Client: This acylphosphatase from Agarivorans presents greasy side chains mixed with charged ones, across helices, strands and loops. How can a nanobody cover the first kind without burying the second unpaired?

The target is: MFCLKALAKGKVQGVGYRYHTQLKALKLDLVGYAKNLDSGDVEVVAEGEEAKLLELLSHLHQASPYAAVQEVKTLKMLPIEQLSYSGFNTY

The starting nanobody is: EVQLVESGGGLVQPGGSLRLSCVGSGRASISGSTGWYRQAPGQEPEFLARILLGGLILYADSVKGRFTISRDLAKSTVYLQMDYLKPEDTAVYYCNAYNYDTKESAWGQGTQVTVSS

The two are predicted to dock like this:
Amino acid sequence: MFCLKALAKGKVQGVGYRYHTQLKALKLDLVGYAKNLDSGDVEVVAEGEEAKLLELLSHLHQASPYAAVQEVKTLKMLPIEQLSYSGFNTY
Amino acid sequence: EVQLVESGGGLVQPGGSLRLSCVGSGRASISGSTGWYRQAPGQEPEFLARILLGGLILYADSVKGRFTISRDLAKSTVYLQMDYLKPEDTAVYYCNAYNYDTKESAWGQGTQVTVSS
Repeated sequence: MFCLKALAKGKVQGVGYRYHTQLKALKLDLVGYAKNLDSGDVEVVAEGEEAKLLELLSHLHQASPYAAVQEVKTLKMLPIEQLSYSGFNTY
Repeated sequence: EVQLVESGGGLVQPGGSLRLSCVGSGRASISGSTGWYRQAPGQEPEFLARILLGGLILYADSVKGRFTISRDLAKSTVYLQMDYLKPEDTAVYYCNAYNYDTKESAWGQGTQVTVSS
């Protein structure tokens, strides 16, 4: 299992981005969160199978029809032995 | 027992290039998911690049366009080609291999890269 941390930049707050990200993560059996940052970015942390994390990462470029995603930065991709979350939440 | 050995570090001028090697041995396998990380003094470890089972590649944004990961399965080796090196690339560079069957990872001992004029 891996922990992915990504940063979504652009018009990504107030456009349903975190909600659509949450829905996709749940369909992929991933745990973690999507969080609005004071910078205007969305931070996404997801944990689970490597292949499912890559599907989520691909989705982050277009997660909401109302978002204008400029960039998705991959900040972390770390091997883990245990999940750190029990669901996928928005903040 | 899982063993990984990094090599190819050294002193280089800004703008220069280095190629790092990560050689797997024993029960170590680089055929699964293998990646490169670095740690500078006083900082947390940083993800750089990972080559996955099936050959998919993921790069950290900080090194896209300058670093290239590749794998030679016949030599049990994963490479990190580093171009246009900057002083901020100074760190100890580590490789990590993840075994999908055992669900365990292994780390190498690290190789020092120093970029200084």

Consultant: Every verdict here rests on computed structures and outcomes, not on measurements. Numbering runs sequentially along each chain, without an antibody scheme. Each round's changes are made to the binder and judged against the current lead, initially your starting sequence.

Client: Is Tyr59 to Val with Tyr98 to Gly expected to keep, gain or lose binding?

Consultant: It is likely to lose a great deal, with no reliable pose emerging. In CDR3, Tyr98 hydrogen-bonds to the target's Met1 backbone and rests against its Phe2, which glycine's lack of a side chain would forfeit. Tyr59, in CDR2, only grazes target Thr74. This round cannot separate the two.

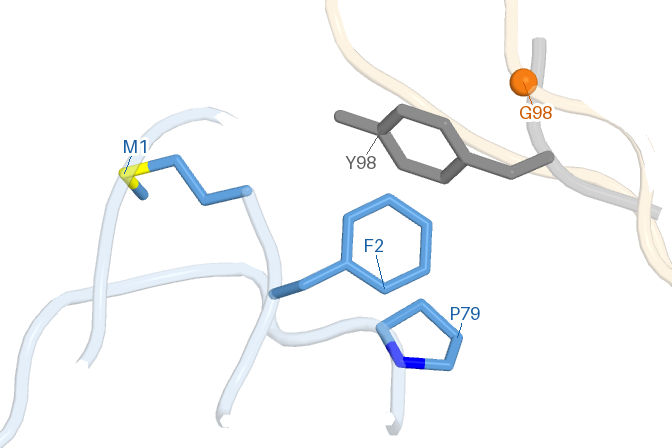
Tyr98 to Gly near target Met1, Phe2 and Pro79, with the old side chain gray, the new orange and the target blue. Only one of the repeated predictions is pictured each time, with dashes for its possible hydrogen bonds; the text follows the consensus of the predictions, so the two can differ.

Client: How would binding shift with Ile30 to Val?

Consultant: It would probably not shift. Neither side chain makes lasting target contact from this CDR1 position, so the lead stands.

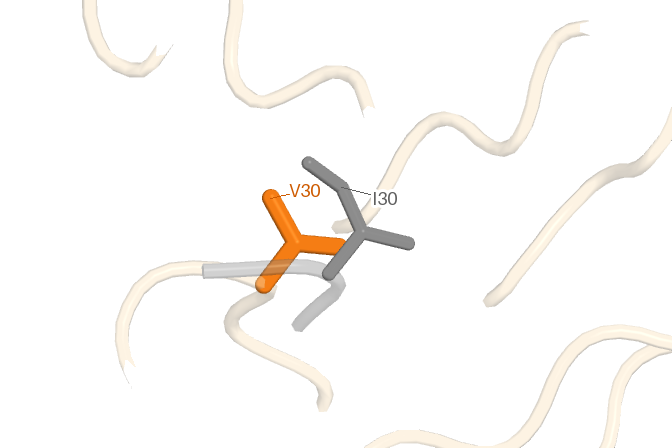
Ile30 to Val, with no target residue close enough to draw.

Client: Is Ser33 to Gly favourable or unfavourable?

Consultant: Very unfavourable in the prediction, which finds no dependable pose. This CDR1 serine hydrogen-bonds to Glu50 on a target helix. Glycine removes the hydroxyl and may also loosen the loop.

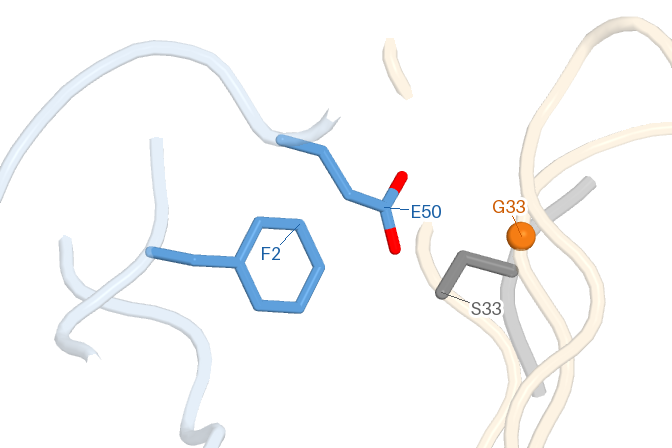
Ser33 to Gly near target Phe2 and Glu50.

Client: How does Ser105 to Asn affect the bound state?

Consultant: It is predicted to be stabilised. The CDR3 serine only brushes target Pro79, while the longer asparagine settles against it, plausibly filling a gap. This becomes the current lead.

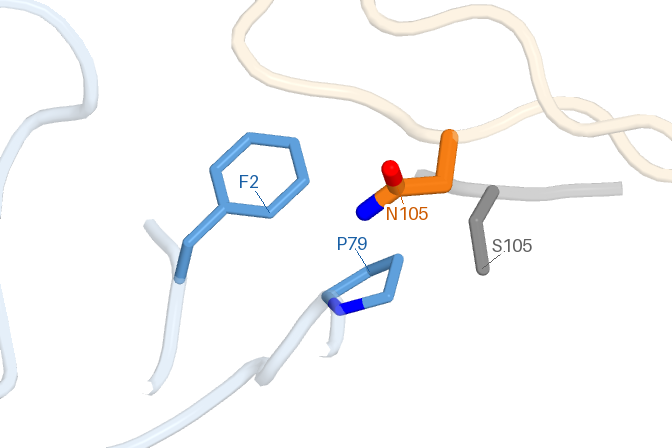
Ser105 to Asn near target Phe2 and Pro79.

Client: I only have budget for improvements. Does Leu52 to Lys with Tyr59 to Ser qualify?

Consultant: No; predicted binding drops sharply, and the pose is uncertain. Leu52, in CDR2, lies against target Glu50 and Leu54. Lysine might seem a match for the glutamate, but its charge could sit badly beside the leucine. The change at 59 may also contribute.

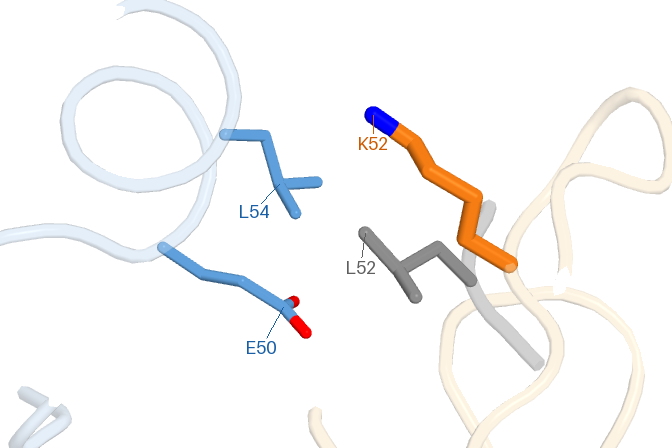
Leu52 to Lys near target Glu50 and Leu54.

Client: Can you tell me how binding shifts, if at all, with Leu53 to Lys?

Consultant: Downward, by the prediction. Neither residue keeps contact with the target from this CDR2 position, so the contacts leave the loss unexplained.

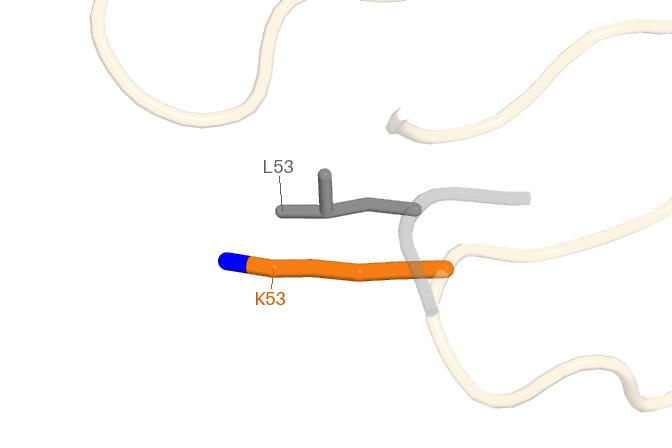
Leu53 to Lys, with no target residue close enough to draw.

Client: Should Leu58 to Tyr keep, gain or lose binding?

Consultant: It is likely to lose heavily. The CDR2 leucine nestles against target Thr74 and Met77, whereas tyrosine meets target Leu54 and Leu57 in a shifted pose. Binder Asp61 finds new hydrogen bonds, but framework Tyr37 and Phe47 lose their hold on target Pro79 and Lys76, respectively. The ring seems too bulky for the original fit.

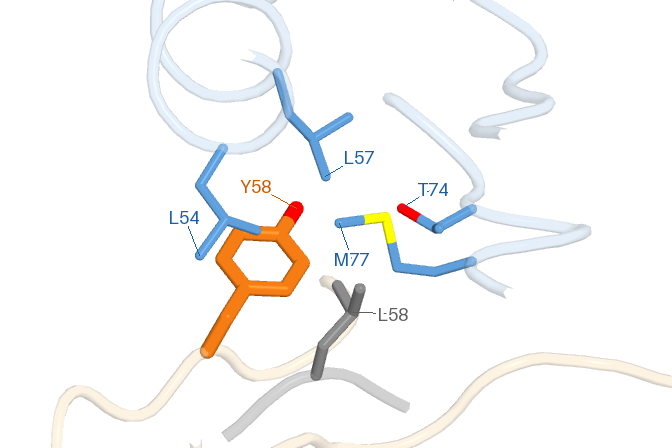
Leu58 to Tyr near target Leu54, Leu57, Thr74 and Met77.

Client: What would Asn96 to Phe do to binding?

Consultant: It would likely weaken greatly, leaving no trustworthy pose. This CDR3 asparagine only skims target Pro79. A ring could in principle stack on proline, but there may be no room.

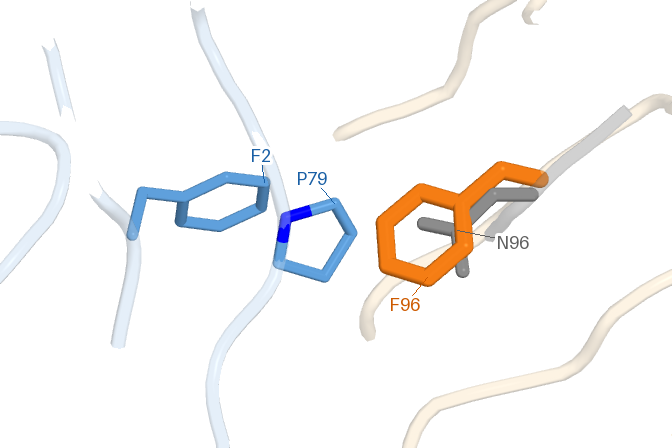
Asn96 to Phe, laid onto the earlier design's pose, near target Phe2 and Pro79.

Client: Is Leu52 to Pro favourable or unfavourable?

Consultant: It is predicted to be favourable. Proline touches the same target residues, Glu50 and Leu54, so the contacts don't explain the gain. Its ring may steady CDR2 while keeping the surface nonpolar. The current lead now carries Pro52 and Asn105.

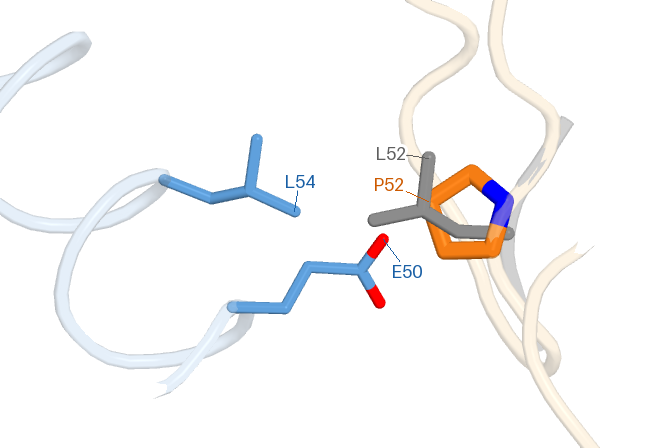
Leu52 to Pro near target Glu50 and Leu54.

Client: How would you characterise the bound state with Tyr59 to Val alone?

Consultant: Essentially unaltered in the model, so the lead stays. Both residues merely graze target Thr74, though binder Leu58 trades that threonine for target Leu54. This suggests that losing Tyr98 drove the first round's result, although the lead was different then.

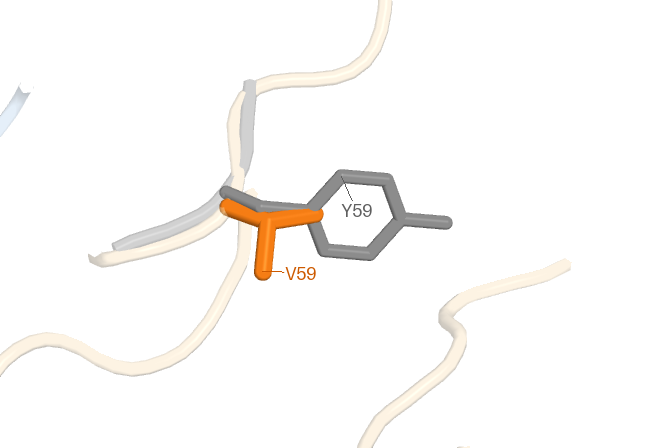
Tyr59 to Val, with no target residue close enough to draw.

Client: Does Arg50 to Lys qualify for my budget?

Consultant: It doesn't; expected binding falls steeply. In the lead, this CDR2 arginine leans on target Phe2 and forms a salt bridge with target Glu50. Lysine keeps both and adds packing on Glu50 and Met77. However, binder Tyr98 loses its bond to target Met1, and binder Phe47 leaves target Lys76. Charge alone seems insufficient; arginine's broad, flat tip may keep the surrounding contacts aligned.

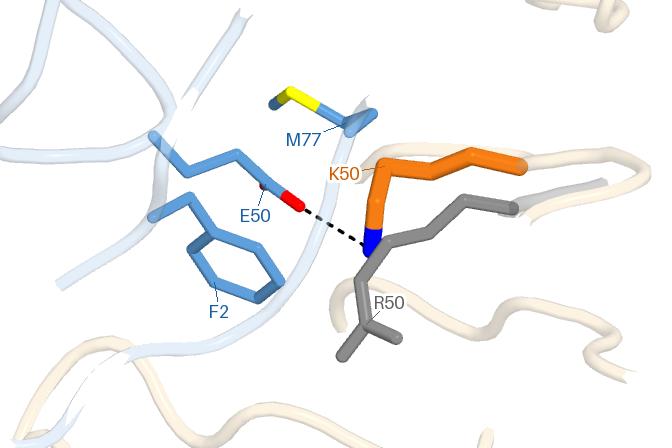
Arg50 to Lys near target Phe2, Glu50 and Met77.

Client: Which way does binding move with Arg50 to Phe plus Tyr98 to Ser?

Consultant: Far downward, as modelled. Phenylalanine presses on target Phe2, Glu50 and Met77 but cannot form the salt bridge. Serine still touches Phe2 but misses the Met1 backbone. Binder Tyr100 also loses its hydrogen bond to Glu50, and binder Asp61 its backbone bond to target Thr74. The extra packing apparently cannot repay these polar losses, though neither change can be blamed alone.

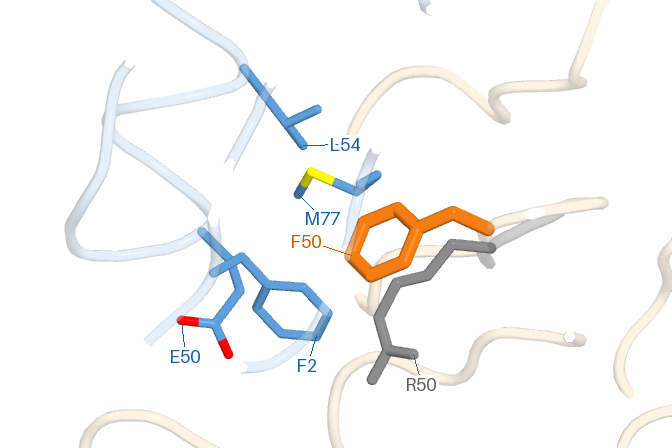
Arg50 to Phe near target Phe2, Glu50, Leu54 and Met77.

Client: Is Leu56 to Phe with Glu104 to Arg expected to keep, gain or lose binding?

Consultant: It is likely to gain. In CDR2, Leu56 hardly reaches target Leu54, while phenylalanine covers both Leu54 and Leu57, and binder Leu58 now meets Leu57 too. Position 104, in CDR3, has no lasting contact either way. Better coverage of the greasy helix face is a plausible cause, but the charge reversal could matter as well. Both changes join the current lead.

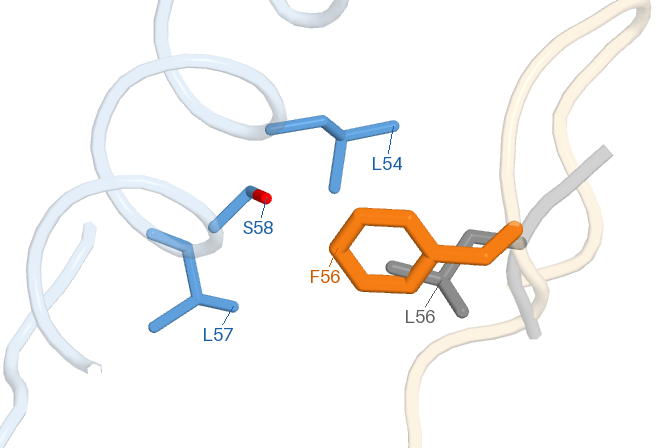
Leu56 to Phe near target Leu54, Leu57 and Ser58.

Client: How would binding shift if this lead took on Ile30 to Val?

Consultant: Probably very little. Position 30 still has no stable contact. Binder Phe47 slips off target Thr74 at no evident cost, and the lead is unchanged.

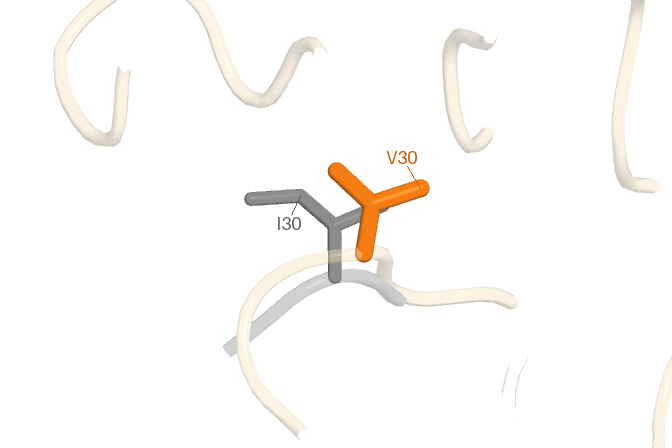
Ile30 to Val, with no target residue near enough to show.

Client: Is Ala28 to Gly favourable or unfavourable?

Consultant: Neither; it looks neutral in the prediction and is not kept. With or without the methyl group, this CDR1 position does not engage the target.

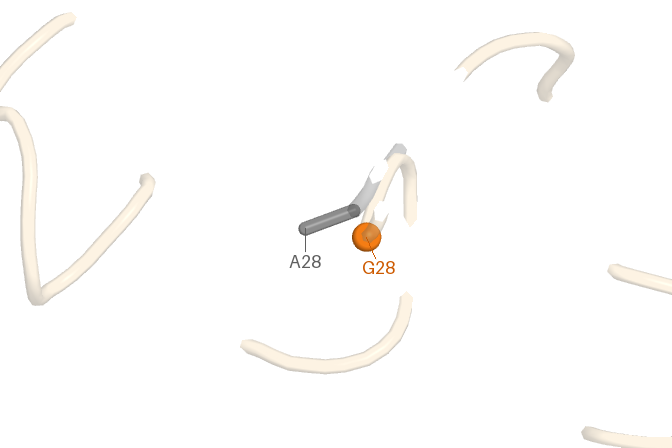
Ala28 to Gly, with no target residue close enough to draw.

Client: What is the impact of Ser33 to Ala on the bound state?

Consultant: It is predicted to be severely destabilised, with no convincing pose. Alanine is close to serine in size and less flexible than glycine, so the two results together point to the hydroxyl's bond with target Glu50.

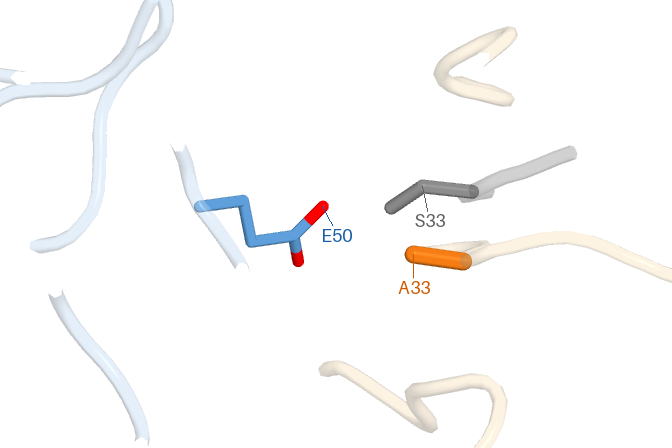
Ser33 to Ala near target Glu50.

Client: Does Asn105 to Tyr qualify as an improvement?

Consultant: No; computed binding goes down. Tyrosine keeps target Pro79 and reaches Phe2, but binder Tyr98 loses both Phe2 and its bond to Met1, and binder Tyr100 lets go of target Glu50. The larger ring seems to displace its CDR3 neighbours.

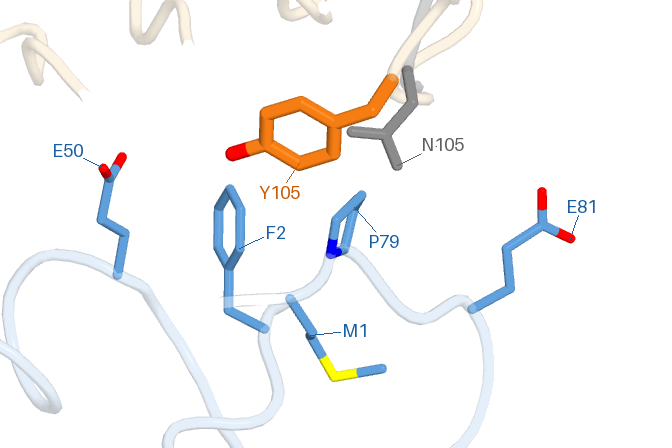
Asn105 to Tyr near target Met1, Phe2, Glu50, Pro79 and Glu81.

Client: Does binding shift with Pro52 to Ile plus Tyr100 to Arg?

Consultant: Not appreciably, in the prediction. Proline by now touches only target Leu54, and isoleucine adds Glu50. Arginine gives up the tyrosine's bond to Glu50 and finds no steady partner, while binder Phe56 loses target Leu57. Gains and losses may cancel, and the lead stays.

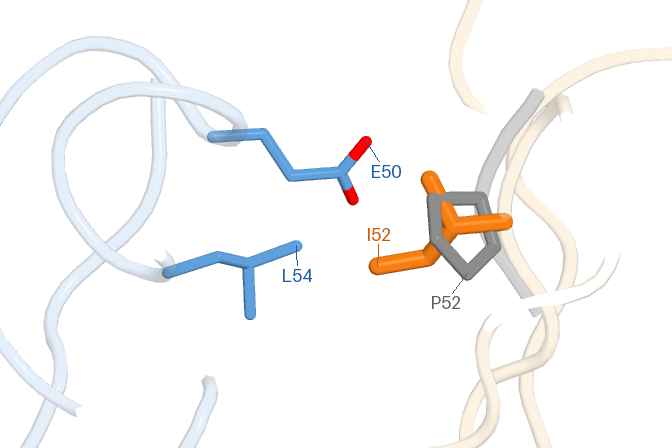
Pro52 to Ile near target Glu50 and Leu54.

Client: Should Ser33 to Trp with Gly54 to Tyr keep, gain or lose binding?

Consultant: It is likely to lose badly, and no credible pose appears. Tryptophan replaces the small hydroxyl serving target Glu50 with a bulky ring. The binder's Gly54, in CDR2, only just meets the target's Leu54, and tyrosine could crowd or distort that loop. Either change, or both, could be responsible.

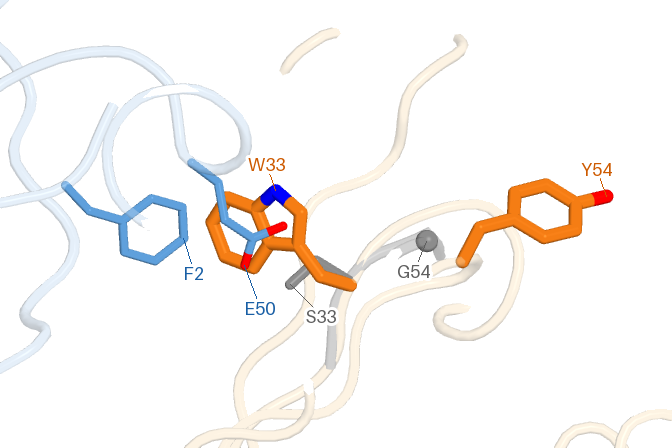
Ser33 to Trp and Gly54 to Tyr, laid onto the earlier design's pose, near target Phe2 and Glu50.

Client: Which design comes out best overall?

Consultant: The one carrying Leu52 to Pro, Leu56 to Phe, Glu104 to Arg and Ser105 to Asn. It is predicted to bind far better than the start, with a confidently modelled interface.

Its sequence is: EVQLVESGGGLVQPGGSLRLSCVGSGRASISGSTGWYRQAPGQEPEFLARIPLGGFILYADSVKGRFTISRDLAKSTVYLQMDYLKPEDTAVYYCNAYNYDTKRNAWGQGTQVTVSS

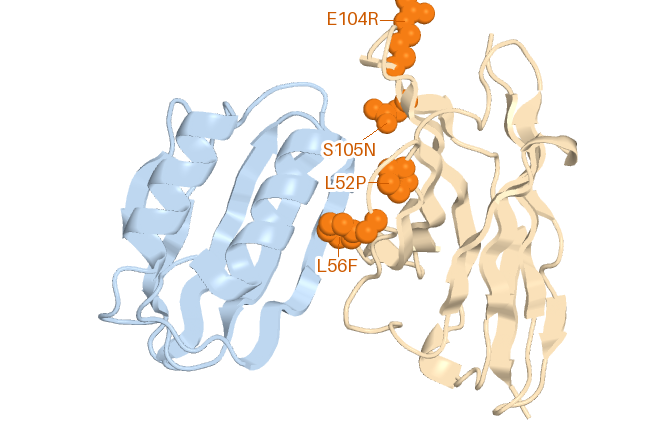
The whole final complex, with the target pale blue, the binder pale orange and side chains that differ from the start as orange spheres.

Client: So what does this target want from a binder?

Consultant: The predictions favour precise polar partners for target Glu50: a small hydroxyl at binder position 33 and arginine at 50, with Tyr100 seemingly more negotiable. They also favour Tyr98, which serves both the target's Met1 backbone and its Phe2 ring.

The target's Leu54 and Leu57 appear to suit nonpolar cover from binder Pro52 and Phe56, with Leu58 spanning across to target Thr74 and Met77. Framework Tyr37 and Phe47 hold the strand around that methionine, while target Pro79 takes a modest side chain such as binder Asn105, alongside Trp107. Binder Asp61 and Lys103 add salt bridges to target Lys73 and Glu49, respectively, though no round tests them.

The predictions argue against removing the hydroxyl at binder position 33, replacing Arg50 even with lysine, putting lysine at 53, or adding aromatic bulk at 58, 96 or 105. Here, an extra contact seems to help only when the existing hydrogen bonds and packing survive it.